Q: What surface of the target does the binder cover?

A: A mostly helical face, mixing nonpolar and charged side chains, along with a loop near the C-terminus. The target is a universal stress protein family member from Anaerotignum, and the binder is a nanobody. None of these binders has been made or assayed, so every structure and binding effect is a prediction.

Q: The target sequence is: MITEKKEKVLVLATAQKNALRLIDYGFSLALANDGELHILHVQKGTSVFDGKDTLKRLQELIDYGSRLGACIHVQCDNDVAGCVGGFIEKEEITRVILGEAPLSKEEKALGEWDRIVEVIPETVRLHVVVKEEIQLHRMII

The starting nanobody, numbered sequentially along its chain, is: DVQLVESGGGLVQPGGSLRLSCAASESIFSDDTMAWYRQGPGEQRELVAVITAEGSTGYADSVKGRFTISRDNAKNMVYLLMSNLRPEDTAVYYCNRVAYGPWGQGTQVTVSS

Co-folded model of the target and the binder:
């Protein structure tokens, strides 16, 4: 008898604005599919303590995710996309939730968003959560 | 661009019940995962209940067994039935599509002991 694979929903909080919105969506998917909610933060460098604002954001993410029962994962790696890809394979993630591509020139020049999308296996369903500005594409015209 | 209007809040005694309503301006409920959120004084807005396009439901642990989310696609409505209310449930309640940004005014629920 073959049992259906349990859904494992991964929220990628790495270098993402509005990570709480991504966690909300991941929570809804995990609950609706009786699956697990995982949150991954990959910090470039060797320590999460190297950046002043990084520690505060990480604490907020951990607190919010914990109140929703998520499994929270924090890793340090300069190869963020490789770390994400390895995590997806190791944990057998079935769905990935990612924020929209960055709009700033600085973030686009880094290309991290594109590299992350590239490492996600074709068998894994990718959900891109868009910002509220897309809702403001009201057709006033 | 869907506009969502929350209503049905009020002042209620502990142990009481309220039914919140969320009216949508357009008929897109069949494709959307809808949610109720709440924000208490000095707190972050938190997710309390979700209902998927397929009708599956989920709840935060703090409200399980007391709150029921439902939807009526023919009327473009989402509901939250709140039972056995506690002072801790005091908050402004918001309806929204999950992970969408703009928020309505919400509807105030006050549970006064």
């Amino acid at each position: 008898m073959i049992t259906e694979k349990k859904e494992k929903v991964l929220v990628l909080a790495t270098a993402q604005k509005n990570a709480l919105r991504l966690i909300d969506y991941g929570f809804s998917l995990a609950l609706a599919n009786d699956g697990e909610l995982h949150i991954l933060h990959v910090q470039k460098g060797t320590s999460v303590f190297d950046g002043k604002d990084t520690l505060k954001r990480l604490q907020e993410l951990i607190d919010y995710g914990s109140r929703l029962g998520a499994c929270i994962h924090v890793q340090c790696d300069n190869d963020v996309a490789g770390c994400v890809g390895g995590f997806i394979e190791k944990e057998e993630i079935t769905r990935v939730i990612l924020g929209e591509a960055p709009l700033s020139k600085e973030e686009k020049a880094l290309g991290e968003w594109d590299r992350i999308v590239e490492v996600i296996p074709e068998t894994v369903r990718l959900h891109v959560v868009v910002k509220e500005e897309i809702q403001l594409h009201r057709m006033i015209i | 661009d869907v506009q969502l209007v929350e209503s049905g809040g009020g002042l209620v005694q502990p142990g009481g019940s309220l039914r919140l309503s969320c009216a949508a301006s357009e008929s897109i409920f069949s494709d959307d995962t809808m949610a109720w959120y709440r924000q208490g004084p000095g707190e972050q807005r938190e997710l309390v209940a979700v209902i998927t396009a397929e009708g599956s439901t989920g709840y935060a642990d703090s409200v399980k067994g007391r709150f029921t989310i439902s939807r009526d696609n023919a009327k473009n409505m989402v509901y939250l039935l709140m039972s056995n209310l506690r002072p801790e449930d005091t908050a402004v309640y918001y309806c929204n599509r999950v992970a969408y940004g703009p928020w309505g005014q919400g509807t105030q629920v006050t549970v006064s002991s």

The first mutant is P102M, in CDR3. That proline rests against target E132. What happens?

A: The substitution is predicted to diminish binding, so the starting design remains the running best. The mutant has no reliable modelled pose, which leaves the cause open, though proline's rigidity may help hold the loop in shape.

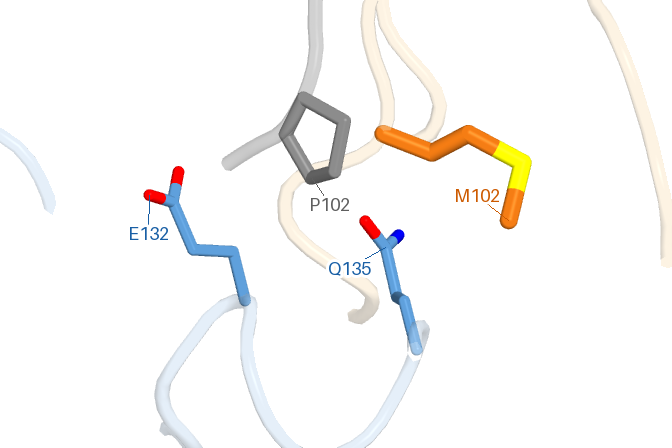
P102M laid onto the earlier pose near target E132 and Q135, with the old side chain gray, the new one orange and target residues blue. In every panel, a dashed line is a polar contact in that particular model; the discussion ignores those that don't recur across predictions.

Q: Next door, binder G101 only grazes target R21, E132 and Q135. What about G101M?

A: It comes out behind in the prediction, and glycine stays. Methionine lies against target R21, but the nanobody shifts, perhaps because this side chain fits the original arrangement poorly.

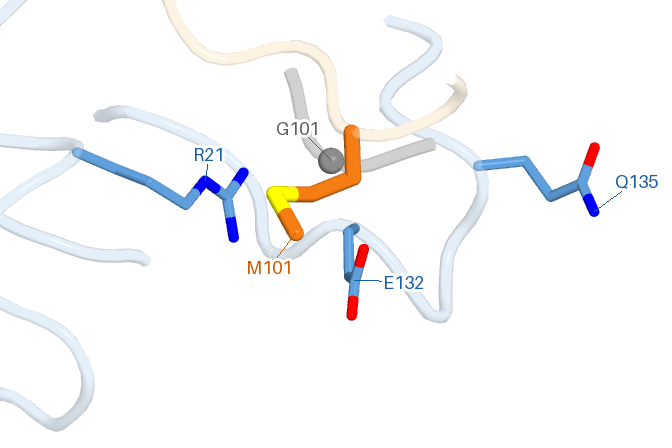
G101M with target R21, E132 and Q135.

Q: And G101E, replacing the same glycine?

A: Predicted affinity is higher, making this the running best. Glutamate packs against target R21 and K131 and forms a salt bridge with R21, while binder L47 gains contact with target L68. An acid plausibly suits those basic neighbours, although the gain need not come from charge alone.

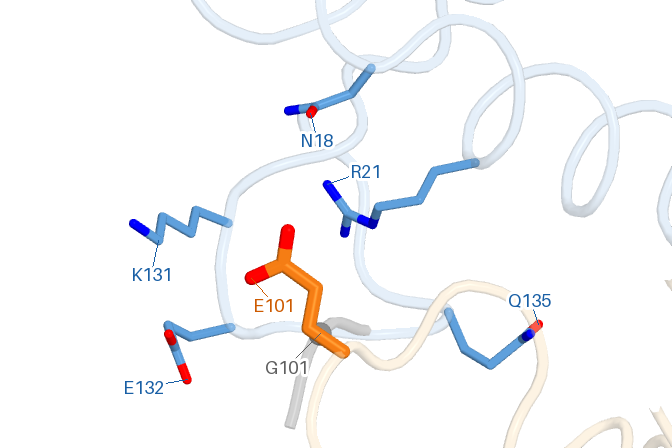
G101E with target R21, K131, E132 and Q135.

Q: In CDR2, S56 sits against target L31. What does S56K do?

A: It is predicted to boost binding and joins G101E in the running best. Lysine keeps the L31 contact, hydrogen-bonds to the backbone of target A32 and forms a salt bridge with target D34. Its hydrocarbon stem probably suits the leucine while carrying the charged tip out to polar partners.

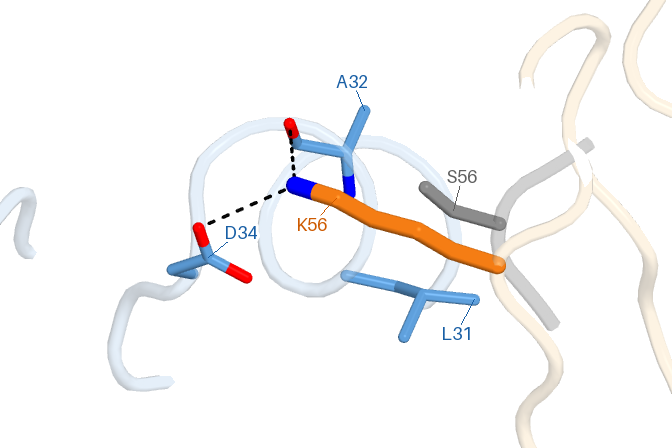
S56K with target L31, A32 and D34.

Q: Take D31I and T33N in CDR1 with K56N and T57I in CDR2. Binder D31 has no lasting contact, T33 meets target S28, K56 reaches L31, A32 and D34, and T57 brushes L31. How does that fare?

A: It falls far behind in the prediction and is dropped. N56 touches target A32 and hydrogen-bonds to target N33, but the salt bridge is gone. Binder I31 finds no steady partner, and binder N33 and I57 only skim the surface. The pose moves: V50 and A99 gain contact with target A32 and Y25 respectively, while L47 loses target D24, Y64 and L68. Losing lysine may contribute, but the substitutions cannot be judged separately.

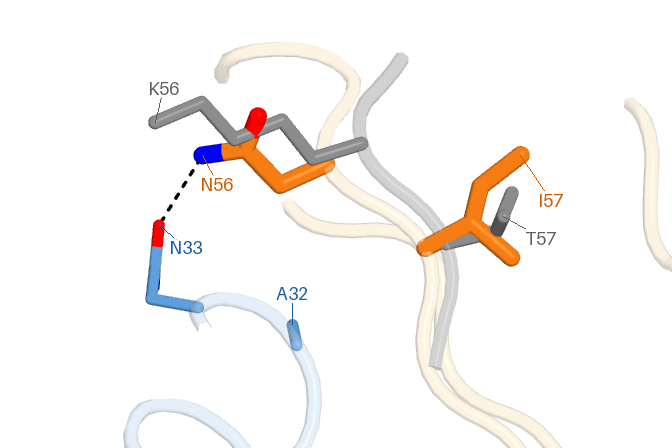
K56N and T57I with target A32 and N33, the old binder laid onto the new pose.

Q: What about K56L alone, replacing the lysine that spans target L31, A32 and D34?

A: Predicted affinity is much lower, so lysine stays. Leucine covers L31 and A32 but can form neither the hydrogen bond nor the salt bridge. This suggests that nonpolar contact cannot substitute for lysine's charged tip.

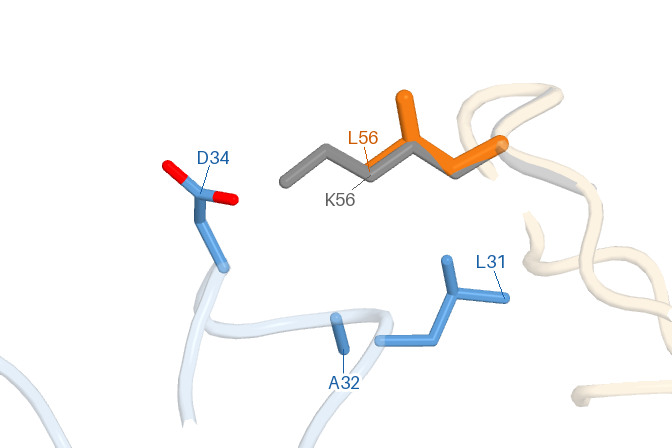
K56L with target L31, A32 and D34.

Q: Another mutant combines I28D, F29D and T33D in CDR1 with T57Q in CDR2. Binder I28 and F29 lack steady contacts, T33 lies against target S28, and T57 grazes target L31. What is the result?

A: It comes out ahead in the prediction, and all four substitutions enter the running best. D33 hydrogen-bonds to target S28, and binder V50 picks up packing against S28 and L31. D28 and D29 have no steady partners, and Q57 still only grazes L31. The hydrogen bond is a plausible contributor, since a carboxylate pairs well with a serine hydroxyl, but no substitution can be credited individually.

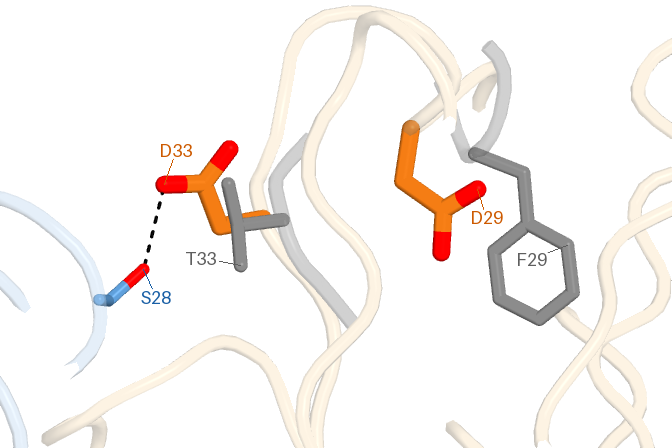
T33D and F29D with target S28.

Q: Now consider V50I, Q57N and G58R in CDR2, plus E101K. V50 contacts target F27, S28 and L31, Q57 brushes L31, G58 brushes F27 and L31, and E101 pairs with target R21. What follows?

A: The combination is expected to hurt badly, and none of it is kept. No dependable pose emerges, so the new contacts are unknown. Lysine might repel target R21, and the larger CDR2 side chains might crowd the helix, but both are conjectures.

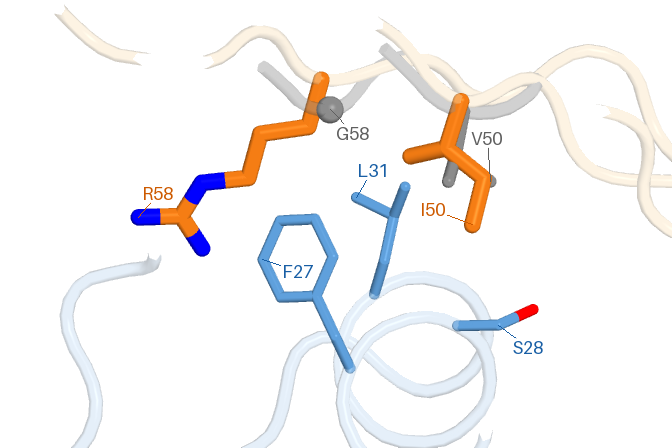
V50I and G58R with target F27, S28 and L31.

Q: How about D33R, T52S, K56T and A99G, spread over all three CDRs? D33 bonds to target S28, T52 and K56 rest on L31 and A32, K56 also pairs with D34, and the A99 backbone bonds to R21.

A: These are predicted to diminish binding sharply, leaving the running best unchanged. The mutant cannot be placed on the target with confidence. Threonine lacks lysine's reach and charge, which may be part of the loss, but any of the other substitutions could matter too.

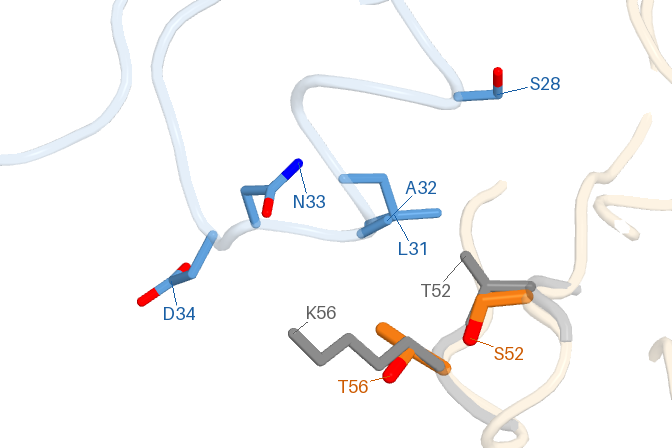
K56T and T52S with target S28, L31, A32 and D34.

Q: In CDR3, Y100 leans on target I134. What does Y100R change?

A: Predicted affinity is about the same, and tyrosine is retained. Arginine lies against target E133 instead, so one loop contact may simply be traded for another of similar value.

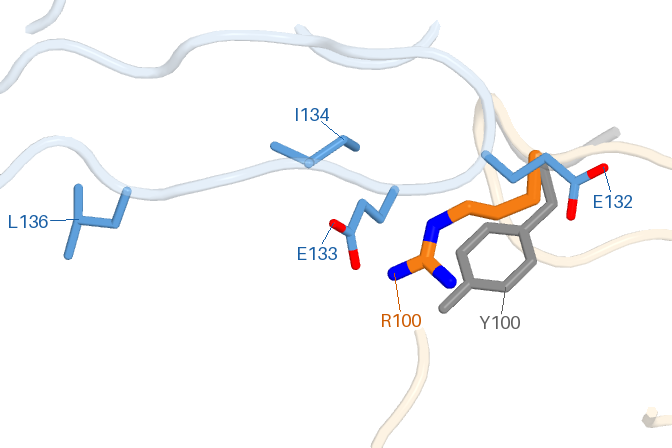
Y100R with target E132, E133, I134 and L136.

Q: Suppose D33N, Q57I, A99G and E101D come together. D33 bonds to target S28, Q57 skims L31, and both A99 and E101 engage R21. Where does that mutant land?

A: Far behind in the prediction, so it is set aside. G99 keeps the backbone hydrogen bond to target R21, and D101 keeps the salt bridge while touching target K131. I57 remains marginal. However, binder N33 no longer hydrogen-bonds to target S28, and Y100 loses target I134. Those losses, or a CDR3 loosened by glycine, could be responsible. Even conservative substitutions may be costly in combination.

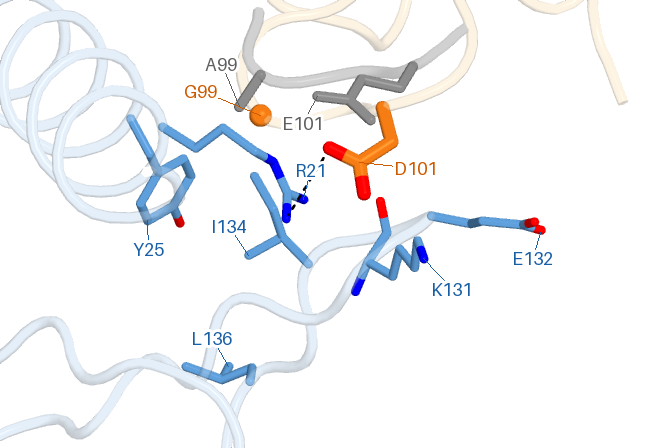
E101D and A99G with target R21, Y25, K131 and I134.

Q: Back at binder K56, with its contacts to target L31, A32 and D34, what about K56Y?

A: Tyrosine is expected to hurt a great deal and is not adopted. It touches target L31 but loses the bonds to A32 and D34. As with leucine, the likely lesson is that bulk cannot replace a well-placed positive charge.

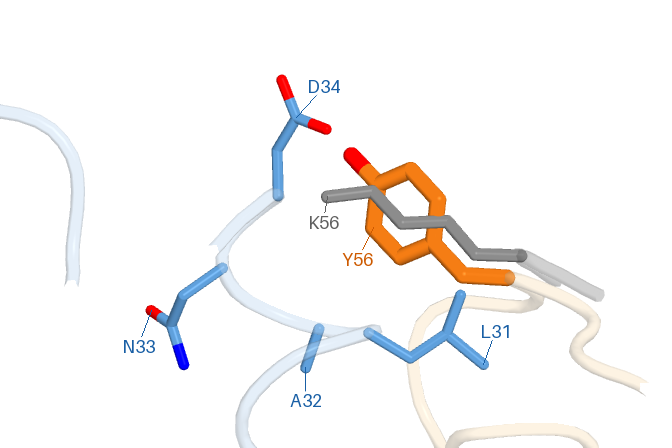
K56Y with target L31, A32, N33 and D34.

Q: Binder G58 makes only glancing contact with target F27 and L31. How does G58Y do?

A: Predicted affinity is far lower, and glycine stays. The ring packs against target F27, L31 and L68, but the nanobody moves. Binder E46 loses its salt bridge to target R67, L47 its backbone hydrogen bond to target Y64, and V50 its contact with target S28. Making room for the ring apparently costs more than the added packing returns.

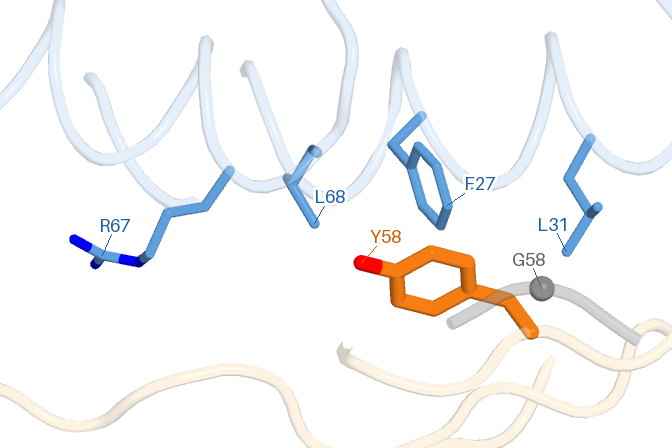
G58Y with target F27, L31, R67 and L68.

Q: Q57T restores the original threonine where glutamine brushes target L31. What is the effect?

A: The prediction is essentially level, so the running best keeps Q57. Threonine touches L31 just as lightly. This suggests that T57Q contributes little to the earlier gain, which more likely comes from the CDR1 aspartates as a group.

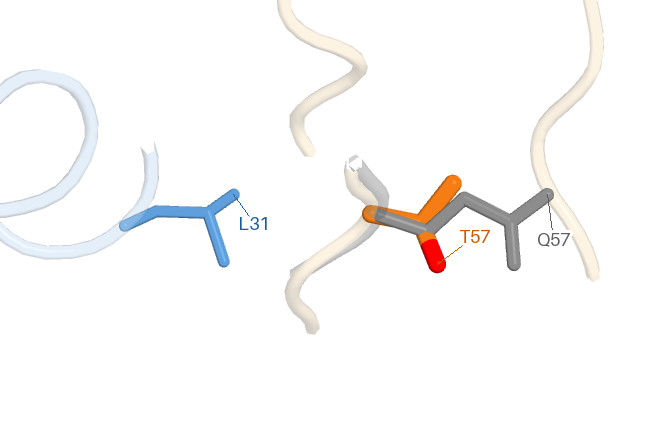
Q57T with target L31.

Q: Binder E101 packs against target R21 and forms a salt bridge with it, while also sitting near the negative charge of target E132. What happens with E101L?

A: Predicted binding is roughly unchanged, and glutamate stays. Leucine keeps the packing against R21 without the salt bridge, and binder Y37 loses contact with target D24. Relief of repulsion from E132 may offset those losses, so the salt bridge appears dispensable. Methionine also touches R21 yet comes out behind in the prediction for an earlier design, a difference the contacts do not fully explain.

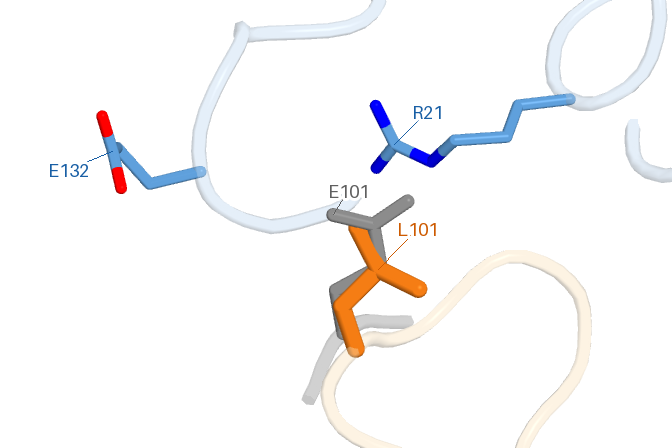
E101L with target R21 and E132.

Q: Which design is best overall?

A: The one carrying I28D, F29D, T33D, S56K, T57Q and G101E. Its predicted affinity is far higher than that of the starting nanobody, and its interface is modelled with confidence.

Its sequence is: DVQLVESGGGLVQPGGSLRLSCAASESDDSDDDMAWYRQGPGEQRELVAVITAEGKQGYADSVKGRFTISRDNAKNMVYLLMSNLRPEDTAVYYCNRVAYEPWGQGTQVTVSS

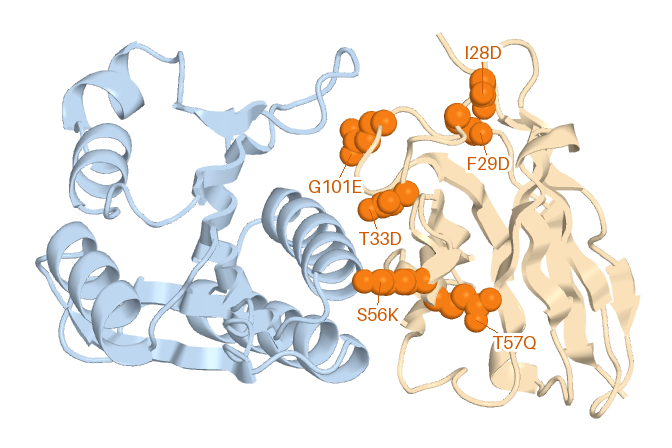
The whole final complex, with the target pale blue, the binder pale orange and side chains that differ from the start as orange spheres.

Q: What does this target want from a binder?

A: The predictions most clearly favor lysine at binder position 56, lying across target L31 and A32 and bonding to the A32 backbone and D34. They also favor an acidic CDR1, with D33 reaching target S28, though its aspartates are not assessed singly.

In the favored model, the compact side chains of binder V50, T52 and V98 cover the target helix from D24 to A32. The framework contributes too: Y37 meets target D24, L47 meets D24, F27, Y64 and L68, and E46 and D61 hold target R67. In CDR3, the A99 backbone and residue 101 engage target R21.

There is some freedom, since glutamate or leucine at 101, tyrosine or arginine at 100, and glutamine or threonine at 57 give similar predicted binding. The predictions argue against leucine or tyrosine at 56, methionine at 101 or 102, and a large ring at 58, where added local packing comes with lost framework contacts.